Engineer: The target is the conserved domain protein from Streptococcus parauberis: MIKMRKLLISGAALTTSLGLMLISDTQTVVAEGQTPAVVAPGPVTGRQVIVTSNYRKDTTIMDIGIQLGADLQGGSQAKINLLDANKQVINTIDYTLASGQGKMTAWFDMKGYPAGQYSIQVTISDRKGNETVEADPFTYPLN

The starting antibody Fv, numbered sequentially along each chain, is: VH: EVQLVESGGGLVQPGGSLRLSCAASGFTFSDYHMSWVRQAPGKGLEWVSLIQYFDGTVYADSVKGRFIISRDNSKNTLYLQMNSLRAEDTAVYYCARIGIPPSMDVWGQGTTVTVSS VL: DIQLTQSPSFLSASVGDRVTITCRASQGFNKLLAWYQQKPGKAPKLLIYGTDTLQSGVPSRFSGSGSGTEFKLTISSLQPEDFATYYCQQFGQNYKATFGQGTRLEIK

Predicted complex (target, then binder):
């Protein structure tokens, strides 16, 4: 039985006020393991992007789920990059989300890639700008 | 005995709406991606939409923005909300389970949707 | 999107014949190609997945092969129950699926 696992964001609840220092990729980057926390019951809000990734049980397939906050659901473009250990883009998936669509899915078959570390970068673009999130890195092959 | 049973098809006018259901049994529904596939009279198979086991979705361009796939894992049921229906949406609609590795390894019997004035 | 084109679209053959149906992709993709059999008035049935893996319960006279942009379904000795329409199908990485247009196999 394979279950999707959402990783909890340890304590970094996207708080940008009250003196907390957040590291972003324009000035700062939050370290590995950065997956938006599973928020206690409630919708994904604002321009938040939540990315989950898990190997499909007994396969080389990395399944990717993406949830969009309400302000990103007016019609947007998703770009999903597979990055190698050197942060080079080695595969890309594009998908156009319809107005009202707040969830999407994709996958990468890792078969044929060199053994090593990889990560998923998702960019959601609309008329108001871009939102970019990296999911937790993963290893191929799975140990 | 893995089973998928579609329901909710019928006659609807252009611009109308219809909701299809697919009841699943004989397997752990929440472990599987699910899909809708349609077949217009006398035509081939056309993929419509897919939903991941954790609710991620994807749509064919022909239905994107009009159709909404969803699932209720507590009821072992897949849904397709069809809005702004057009004559070209007339088809038998099949529910399919996505196997591991991906393939449509279980199919329902289909439910017929007719969009006509 | 990846388009799949089957050839031939129509095939007439006799019981006992060996037949091959070809599925050609518009561009290369992963090898997650599947083949389905459909009889009139019935739902499709999975025959082959992963290009060459036989689904449980499918007779061994069916086989699949291919790579790159060209894939084949072979029936080594046709039986009366094999006269049907056959479809190839693939999943893109965004889980968009594409079916071939179908190959109708009829008794000669």
């Amino acid at each position: 039985m394979i279950k999707m696992r959402k990783l909890l964001i340890s304590g970094a609840a996207l708080t940008t006020s009250l003196g907390l220092m957040l590291i972003s990729d324009t000035q700062t980057v939050v370290a590995e393991g950065q997956t938006p926390a599973v928020v206690a019951p409630g919708p994904v809000t604002g321009r938040q992007v939540i990315v989950t990734s898990n190997y499909r049980k007994d396969t080389t397939i990395m399944d990717i789920g993406i949830q969009l906050g309400a302000d990103l659901q007016g019609g947007s473009q998703a770009k999903i990059n597979l990055l190698d250990a050197n942060k080079q883009v080695i595969n890309t998936i594009d998908y156009t989300l319809a107005s009202g669509q707040g969830k999407m899915t994709a996958w990468f078959d890792m078969k044929g890639y060199p053994a090593g570390q990889y990560s998923i970068q998702v960019t959601i673009s609309d008329r108001k700008g871009n939102e970019t999130v990296e999911a937790d890195p993963f290893t191929y092959p799975l140990n | 005995e893995v089973q998928l049973v579609e329901s909710g098809g019928g006659l609807v006018q252009p611009g109308g709406s219809l909701r299809l259901s697919c009841a699943a049994s004989g397997f752990t529904f929440s472990d599987y991606h699910m899909s809708w596939v349609r077949q217009a009279p006398g035509k081939g198979l056309e993929w419509v939409s897919l939903i991941q086991y954790f609710d991620g979705t994807v749509y064919a361009d022909s239905v994107k923005g009009r159709f909404i796939i969803s699932r209720d894992n507590s009821k072992n049921t897949l849904y397709l909300q069809m809005n702004s229906l057009r004559a070209e949406d007339t088809a038998v609609y099949y529910c399919a389970r996505i196997g591991i590795p991906p393939s449509m390894d279980v199919w329902g019997q289909g439910t017929t949707v007719t969009v006509s004035s | 999107d990846i388009q799949l084109t089957q050839s031939p679209s129509f095939l007439s053959a006799s019981v006992g014949d060996r037949v091959t149906i070809t599925c050609r992709a518009s561009q290369g993709f992963n090898k997650l190609l599947a083949w389905y059999q459909q009889k009139p008035g019935k739902a499709p049935k999975l025959l082959i997945y992963g290009t060459d893996t036989l689904q449980s319960g499918v007779p061994s006279r069916f086989s699949g092969s291919g790579s790159g942009t060209e894939f084949k379904l072979t029936i080594s000795s046709l039986q009366p129950e094999d006269f049907a329409t056959y479809y190839c199908q693939q999943f893109g990485q965004n889980y968009k699926a594409t079916f071939g247009q179908g190959t109708r196999l009829e008794i000669k």

Where does it sit?

Analyst: Across several target strands and a loop carrying R56. Heavy-chain H33 and light-chain Y95 hydrogen-bond to target D63, and light-chain CDR-L1 and CDR-L3 gather around target W107. Every structure and change in binding here is predicted, not measured.

Engineer: With heavy-chain G56P + heavy-chain I100F + light-chain Q93K, is binding tightened or loosened?

Analyst: Greatly loosened, by the look of the prediction. Heavy-chain G56 grazed target T105, heavy-chain I100 lay against target R56, and light-chain Q93 paired backbones with target W107. The variant has no reliable pose, so the cause is unclear.

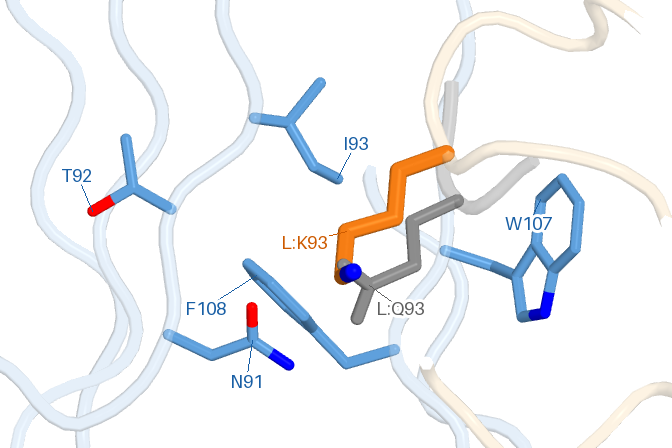
Light-chain Q93K near target I93 and W107, with the old side chain gray, the new one orange and target residues blue. Throughout, dashed lines are the polar contacts of just the one model drawn; some don't hold up in repeat predictions, and the text doesn't count them.

Engineer: Does heavy-chain I100K + light-chain N94T weaken the interaction?

Analyst: No, it is predicted to tighten greatly, and this becomes the baseline. In CDR-H3, the lysine forms a salt bridge with target D58, which isoleucine cannot do, despite lying near the positive target R56. In CDR-L3, the asparagine only brushed the target, whereas threonine rests against target Y95 and its backbone hydrogen-bonds to target T105. Either substitution could drive the gain.

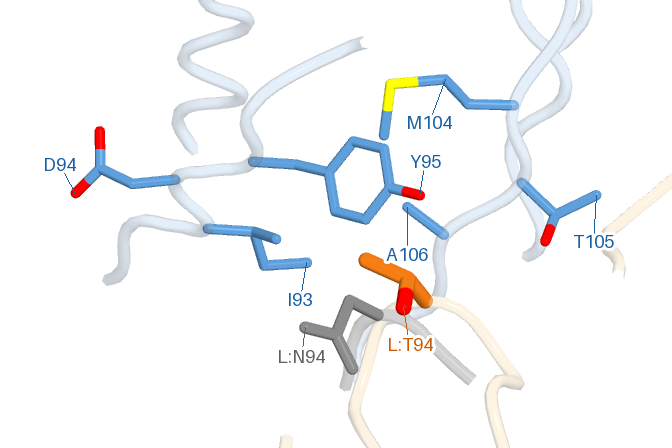
Light-chain N94T beside target Y95 and T105.

Engineer: Characterise the effect of light-chain L32V + F91L + Y95Q.

Analyst: Very unfavourable: predicted binding suffers badly. All three light-chain residues touched target W107, F91 only faintly, and the tyrosine also bonded to target D63. No dependable pose emerges, but smaller side chains plausibly leave the tryptophan poorly covered.

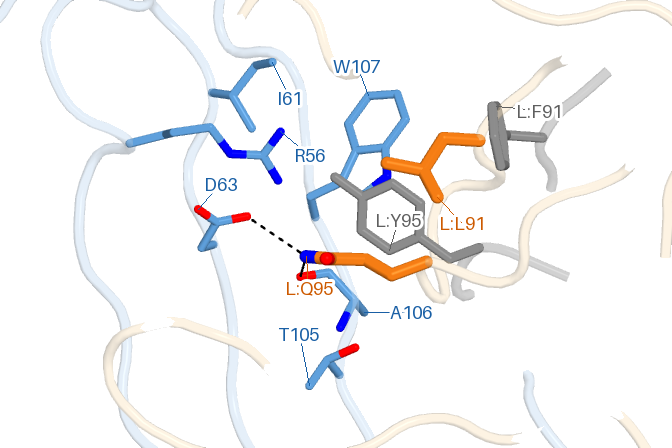
Light-chain Y95Q and F91L near target D63 and W107.

Engineer: Does heavy-chain H33T + heavy-chain F54K + light-chain G92S tighten or loosen binding?

Analyst: The prediction is far looser, with a shifted pose. The threonine loses histidine's bond to target D63. The lysine hardly reaches the target, where the CDR-H2 phenylalanine covered target T52, N54 and D63 through G65. The serine lacks glycine's backbone bond to target W107. Any of these losses could matter.

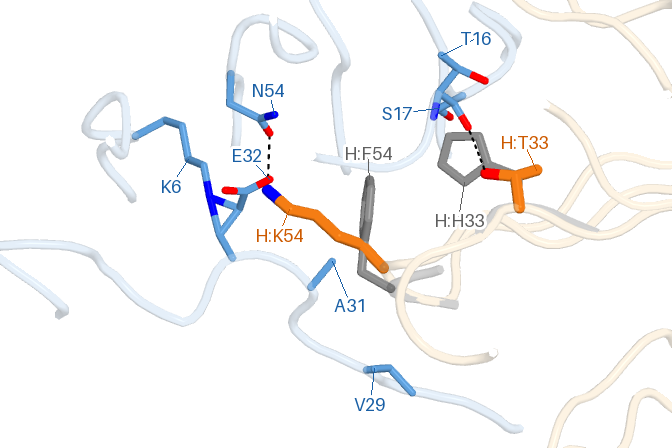
Heavy-chain F54K and H33T near target V29 and N54, with the old binder laid onto the new pose.

Engineer: Does light-chain Q93R weaken the interaction?

Analyst: No, the modelled interaction tightens, giving a new baseline. Arginine keeps glutamine's packing against target I93 and backbone pairing with target W107, and adds hydrogen bonds to target N91 and the T92 backbone. Its reach and multiple donors probably suit this strand.

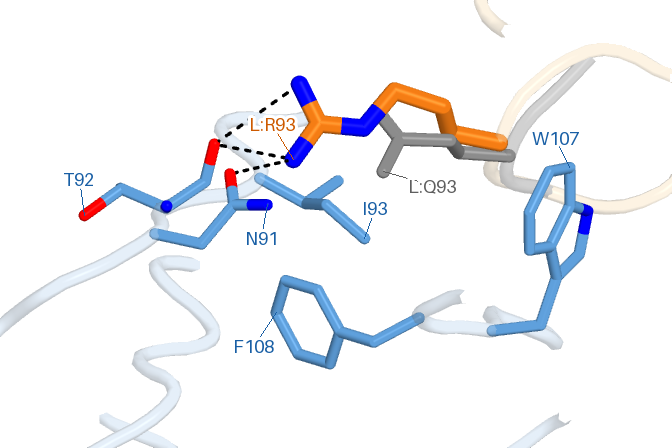
Light-chain Q93R beside target N91, T92 and I93, with the old binder laid onto the new pose.

Engineer: How would you characterise heavy-chain D31V + heavy-chain P102W + light-chain R93N?

Analyst: Strongly unfavourable in the prediction, with no trustworthy pose. Heavy-chain D31 bonded through its backbone to target R56, and heavy-chain P102 sat against target I61. Asparagine may be too short for arginine's bonds, or tryptophan too bulky for proline's place; this step cannot separate them.

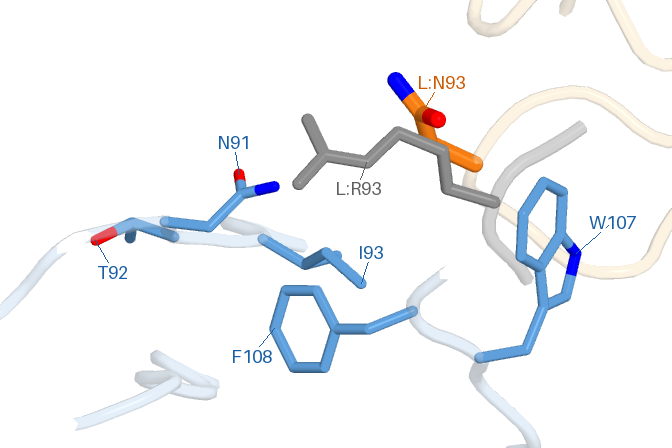
Light-chain R93N near target N91 and W107, with the variant laid onto the earlier design's pose.

Engineer: With light-chain Y95D, is binding tightened or loosened?

Analyst: Sharply loosened, according to the model, which cannot place the binder with confidence. The tyrosine bonded to target D63 and packed against target A106 and W107. Aspartate removes the ring and would bring negative charge near an acidic residue. Since it is the only substitution, the tyrosine appears central.

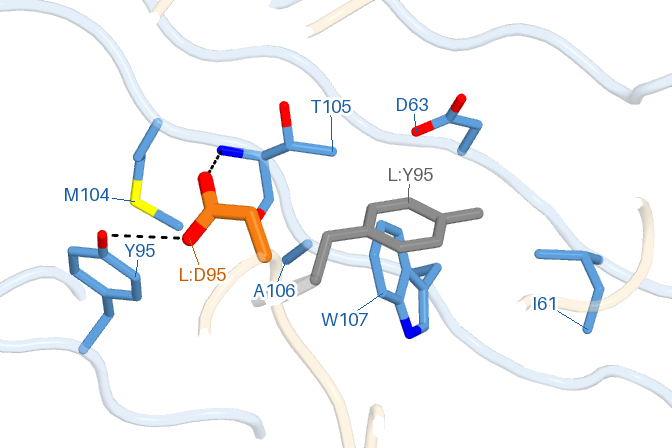
Light-chain Y95D near target D63, A106 and W107.

Engineer: Does heavy-chain D31I + light-chain L32F + light-chain R93Y weaken the interaction?

Analyst: Yes, severely, as predicted, and no convincing pose remains. The old residues held target R56, W107 and the N91 to I93 stretch, respectively. Two new rings could crowd target W107, and tyrosine is unlikely to reproduce arginine's bonds, but both explanations are inferences.

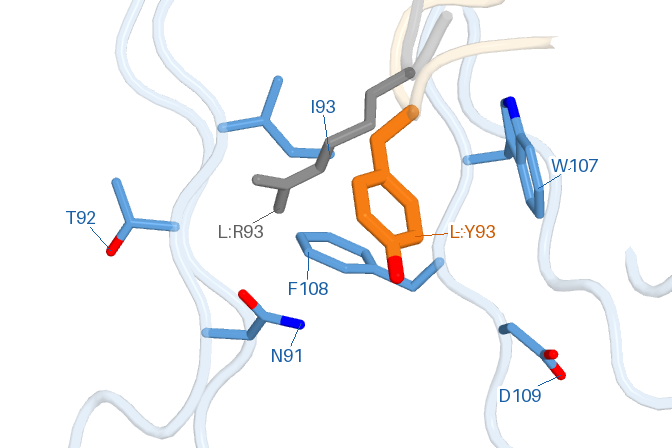
Light-chain R93Y near target N91, I93 and W107.

Engineer: Characterise heavy-chain Q52S + P101D.

Analyst: Unfavourable: computed binding falls steeply. The serine still touches target T105 but loses glutamine's bond to the target I64 backbone. The proline had no stable contact, and aspartate merely skims target T59. Heavy-chain D31 and Y53 also let go of target R56.

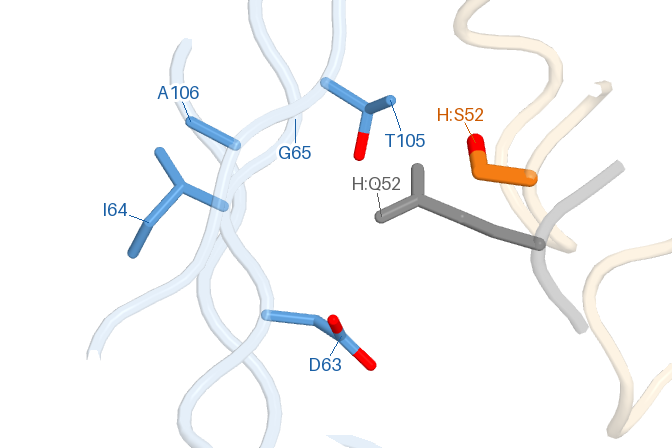
Heavy-chain Q52S near target I64 and T105.

Engineer: And with heavy-chain Q52S alone, tighter or looser?

Analyst: Seemingly neither, in the prediction, so the baseline stays. Serine exchanges the target I64 bond for one to target T105. The pose shifts, with heavy-chain Y53 gaining a bond to target D63 and heavy-chain K100 losing its salt bridge. That implicates heavy-chain P101D in the previous step, perhaps through a looser CDR-H3 or added charge near target D58.

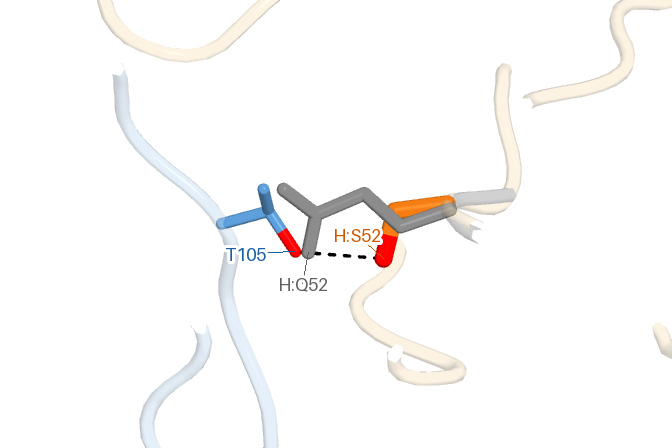
Heavy-chain Q52S beside target T105, with the old binder laid onto the new pose.

Engineer: Does heavy-chain F54Y + light-chain F91L + light-chain T94L weaken the interaction?

Analyst: Yes, the predicted loss is large, and the pose moves. Tyrosine makes only glancing contact where phenylalanine packed against target T52, D63 and I64, so its hydroxyl may fit poorly. Light-chain L91 remains marginal at target W107. Light-chain L94 packs against target I93 and Y95 but lacks the backbone bond to target T105. No single culprit is isolated.

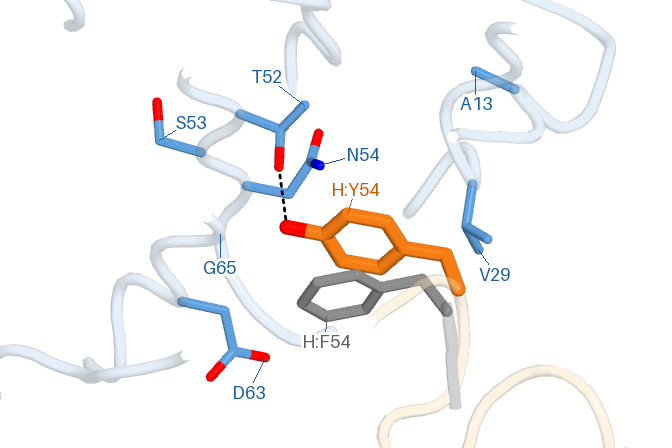
Heavy-chain F54Y near target T52, N54 and G65.

Engineer: What is the effect of heavy-chain K100R + heavy-chain P101Y + light-chain T94Y?

Analyst: Unfavourable: modelled binding suffers. The arginine trades the target D58 salt bridge for a backbone bond to target T59, while staying near target R56. Heavy-chain Y101 gains contacts with target I61 and D109, and light-chain Y94 adds target I93. The lost charge pair may outweigh these additions.

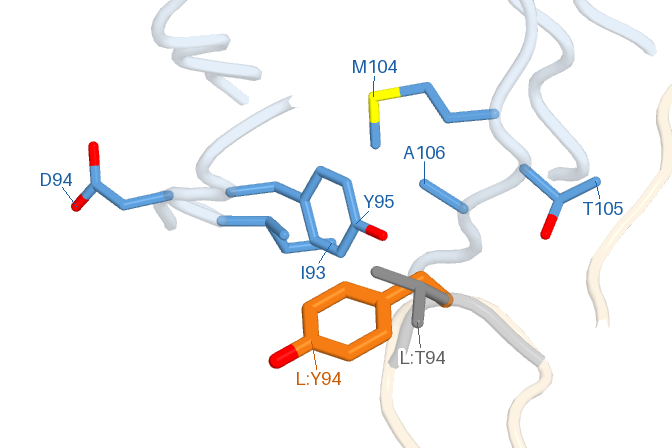
Light-chain T94Y beside target I93, Y95 and T105.

Engineer: With heavy-chain H33Y + heavy-chain G56S + light-chain N30L, is binding tightened or loosened?

Analyst: Much loosened, on the model's evidence, and the pose is uncertain. The histidine bonded to target D63, the glycine skirted target T105, and the asparagine leaned on target W107. Each replacement adds bulk or removes polarity, but their effects are inseparable.

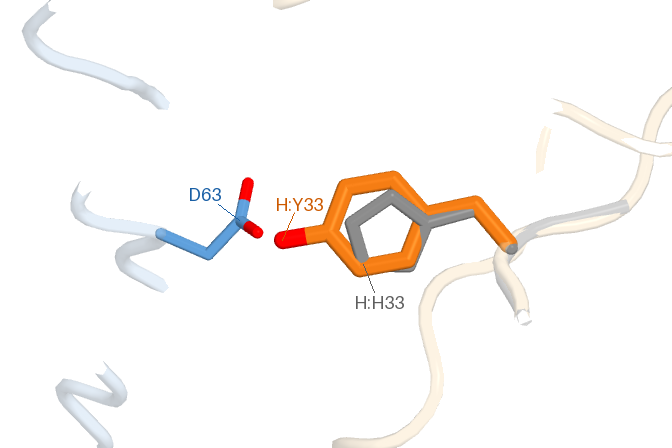
Heavy-chain H33Y near target D63, with the variant laid onto the earlier design's pose.

Engineer: Does light-chain F29I weaken the interaction?

Analyst: Yes, it is expected to weaken greatly. Neither residue holds a lasting target contact, yet the pose shifts and heavy-chain D31 and Y53 release target R56. Direct contacts don't explain this; the phenylalanine may support CDR-L1 from within.

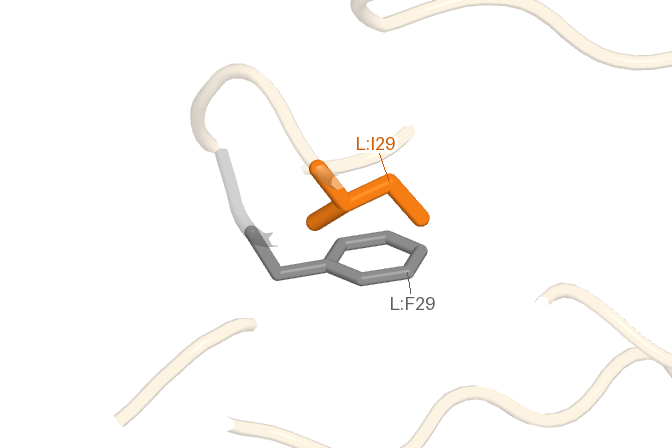
Light-chain F29I, with no target residue close enough to be drawn.

Engineer: Characterise heavy-chain Q52S + heavy-chain P102L + light-chain G92D.

Analyst: Favourable: predicted binding improves, and this becomes the baseline. The serine again bonds to target T105 instead of I64. Where proline touched target I61, leucine packs against target W107, a suitable nonpolar partner. The aspartate keeps glycine's backbone bond to that tryptophan, and light-chain R93 now packs against it too, although light-chain T94 loses its target T105 bond. Serine alone was neutral, so the gain probably needs one or both other substitutions.

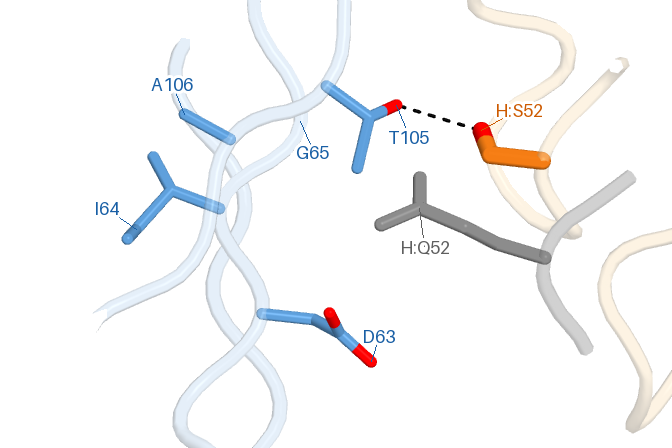
Heavy-chain Q52S near target D63, I64 and T105.

Engineer: Which design is best overall?

Analyst: That one, with a confidently modelled interface and far better predicted binding than the start. It carries heavy-chain Q52S + I100K + P102L and light-chain G92D + Q93R + N94T: VH: EVQLVESGGGLVQPGGSLRLSCAASGFTFSDYHMSWVRQAPGKGLEWVSLISYFDGTVYADSVKGRFIISRDNSKNTLYLQMNSLRAEDTAVYYCARIGKPLSMDVWGQGTTVTVSS VL: DIQLTQSPSFLSASVGDRVTITCRASQGFNKLLAWYQQKPGKAPKLLIYGTDTLQSGVPSRFSGSGSGTEFKLTISSLQPEDFATYYCQQFDRTYKATFGQGTRLEIK

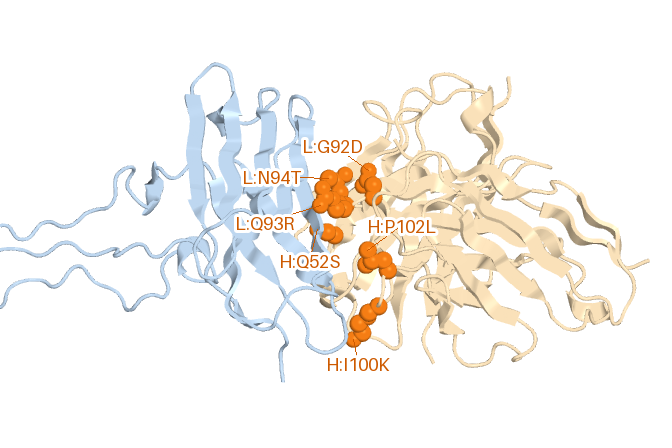
The whole final complex, with the target pale blue, the binder pale orange and side chains that differ from the start as orange spheres.

Engineer: What does this target want from a binder?

Analyst: The predictions favour enclosing target W107 with light-chain N30, L32 and Y95 and heavy-chain L102, plus backbone bonds from light-chain positions 92 and 93. They favour neutral hydrogen-bond donors at target D63, from heavy-chain H33 and Y53 and light-chain Y95, with heavy-chain F54 as a nonpolar ring alongside. At the edges, they favour light-chain R93 reaching target N91 and T92, heavy-chain K100 pairing with target D58, and light-chain T94 against target Y95. Heavy-chain position 52 accepts glutamine or serine.

The clearest things to avoid are aspartate at light-chain position 95, isoleucine in place of light-chain F29, and probably aspartate at heavy-chain position 101. Replacing heavy-chain H33 or F54, or light-chain L32 or R93, also looks risky, though that evidence comes only from combined substitutions.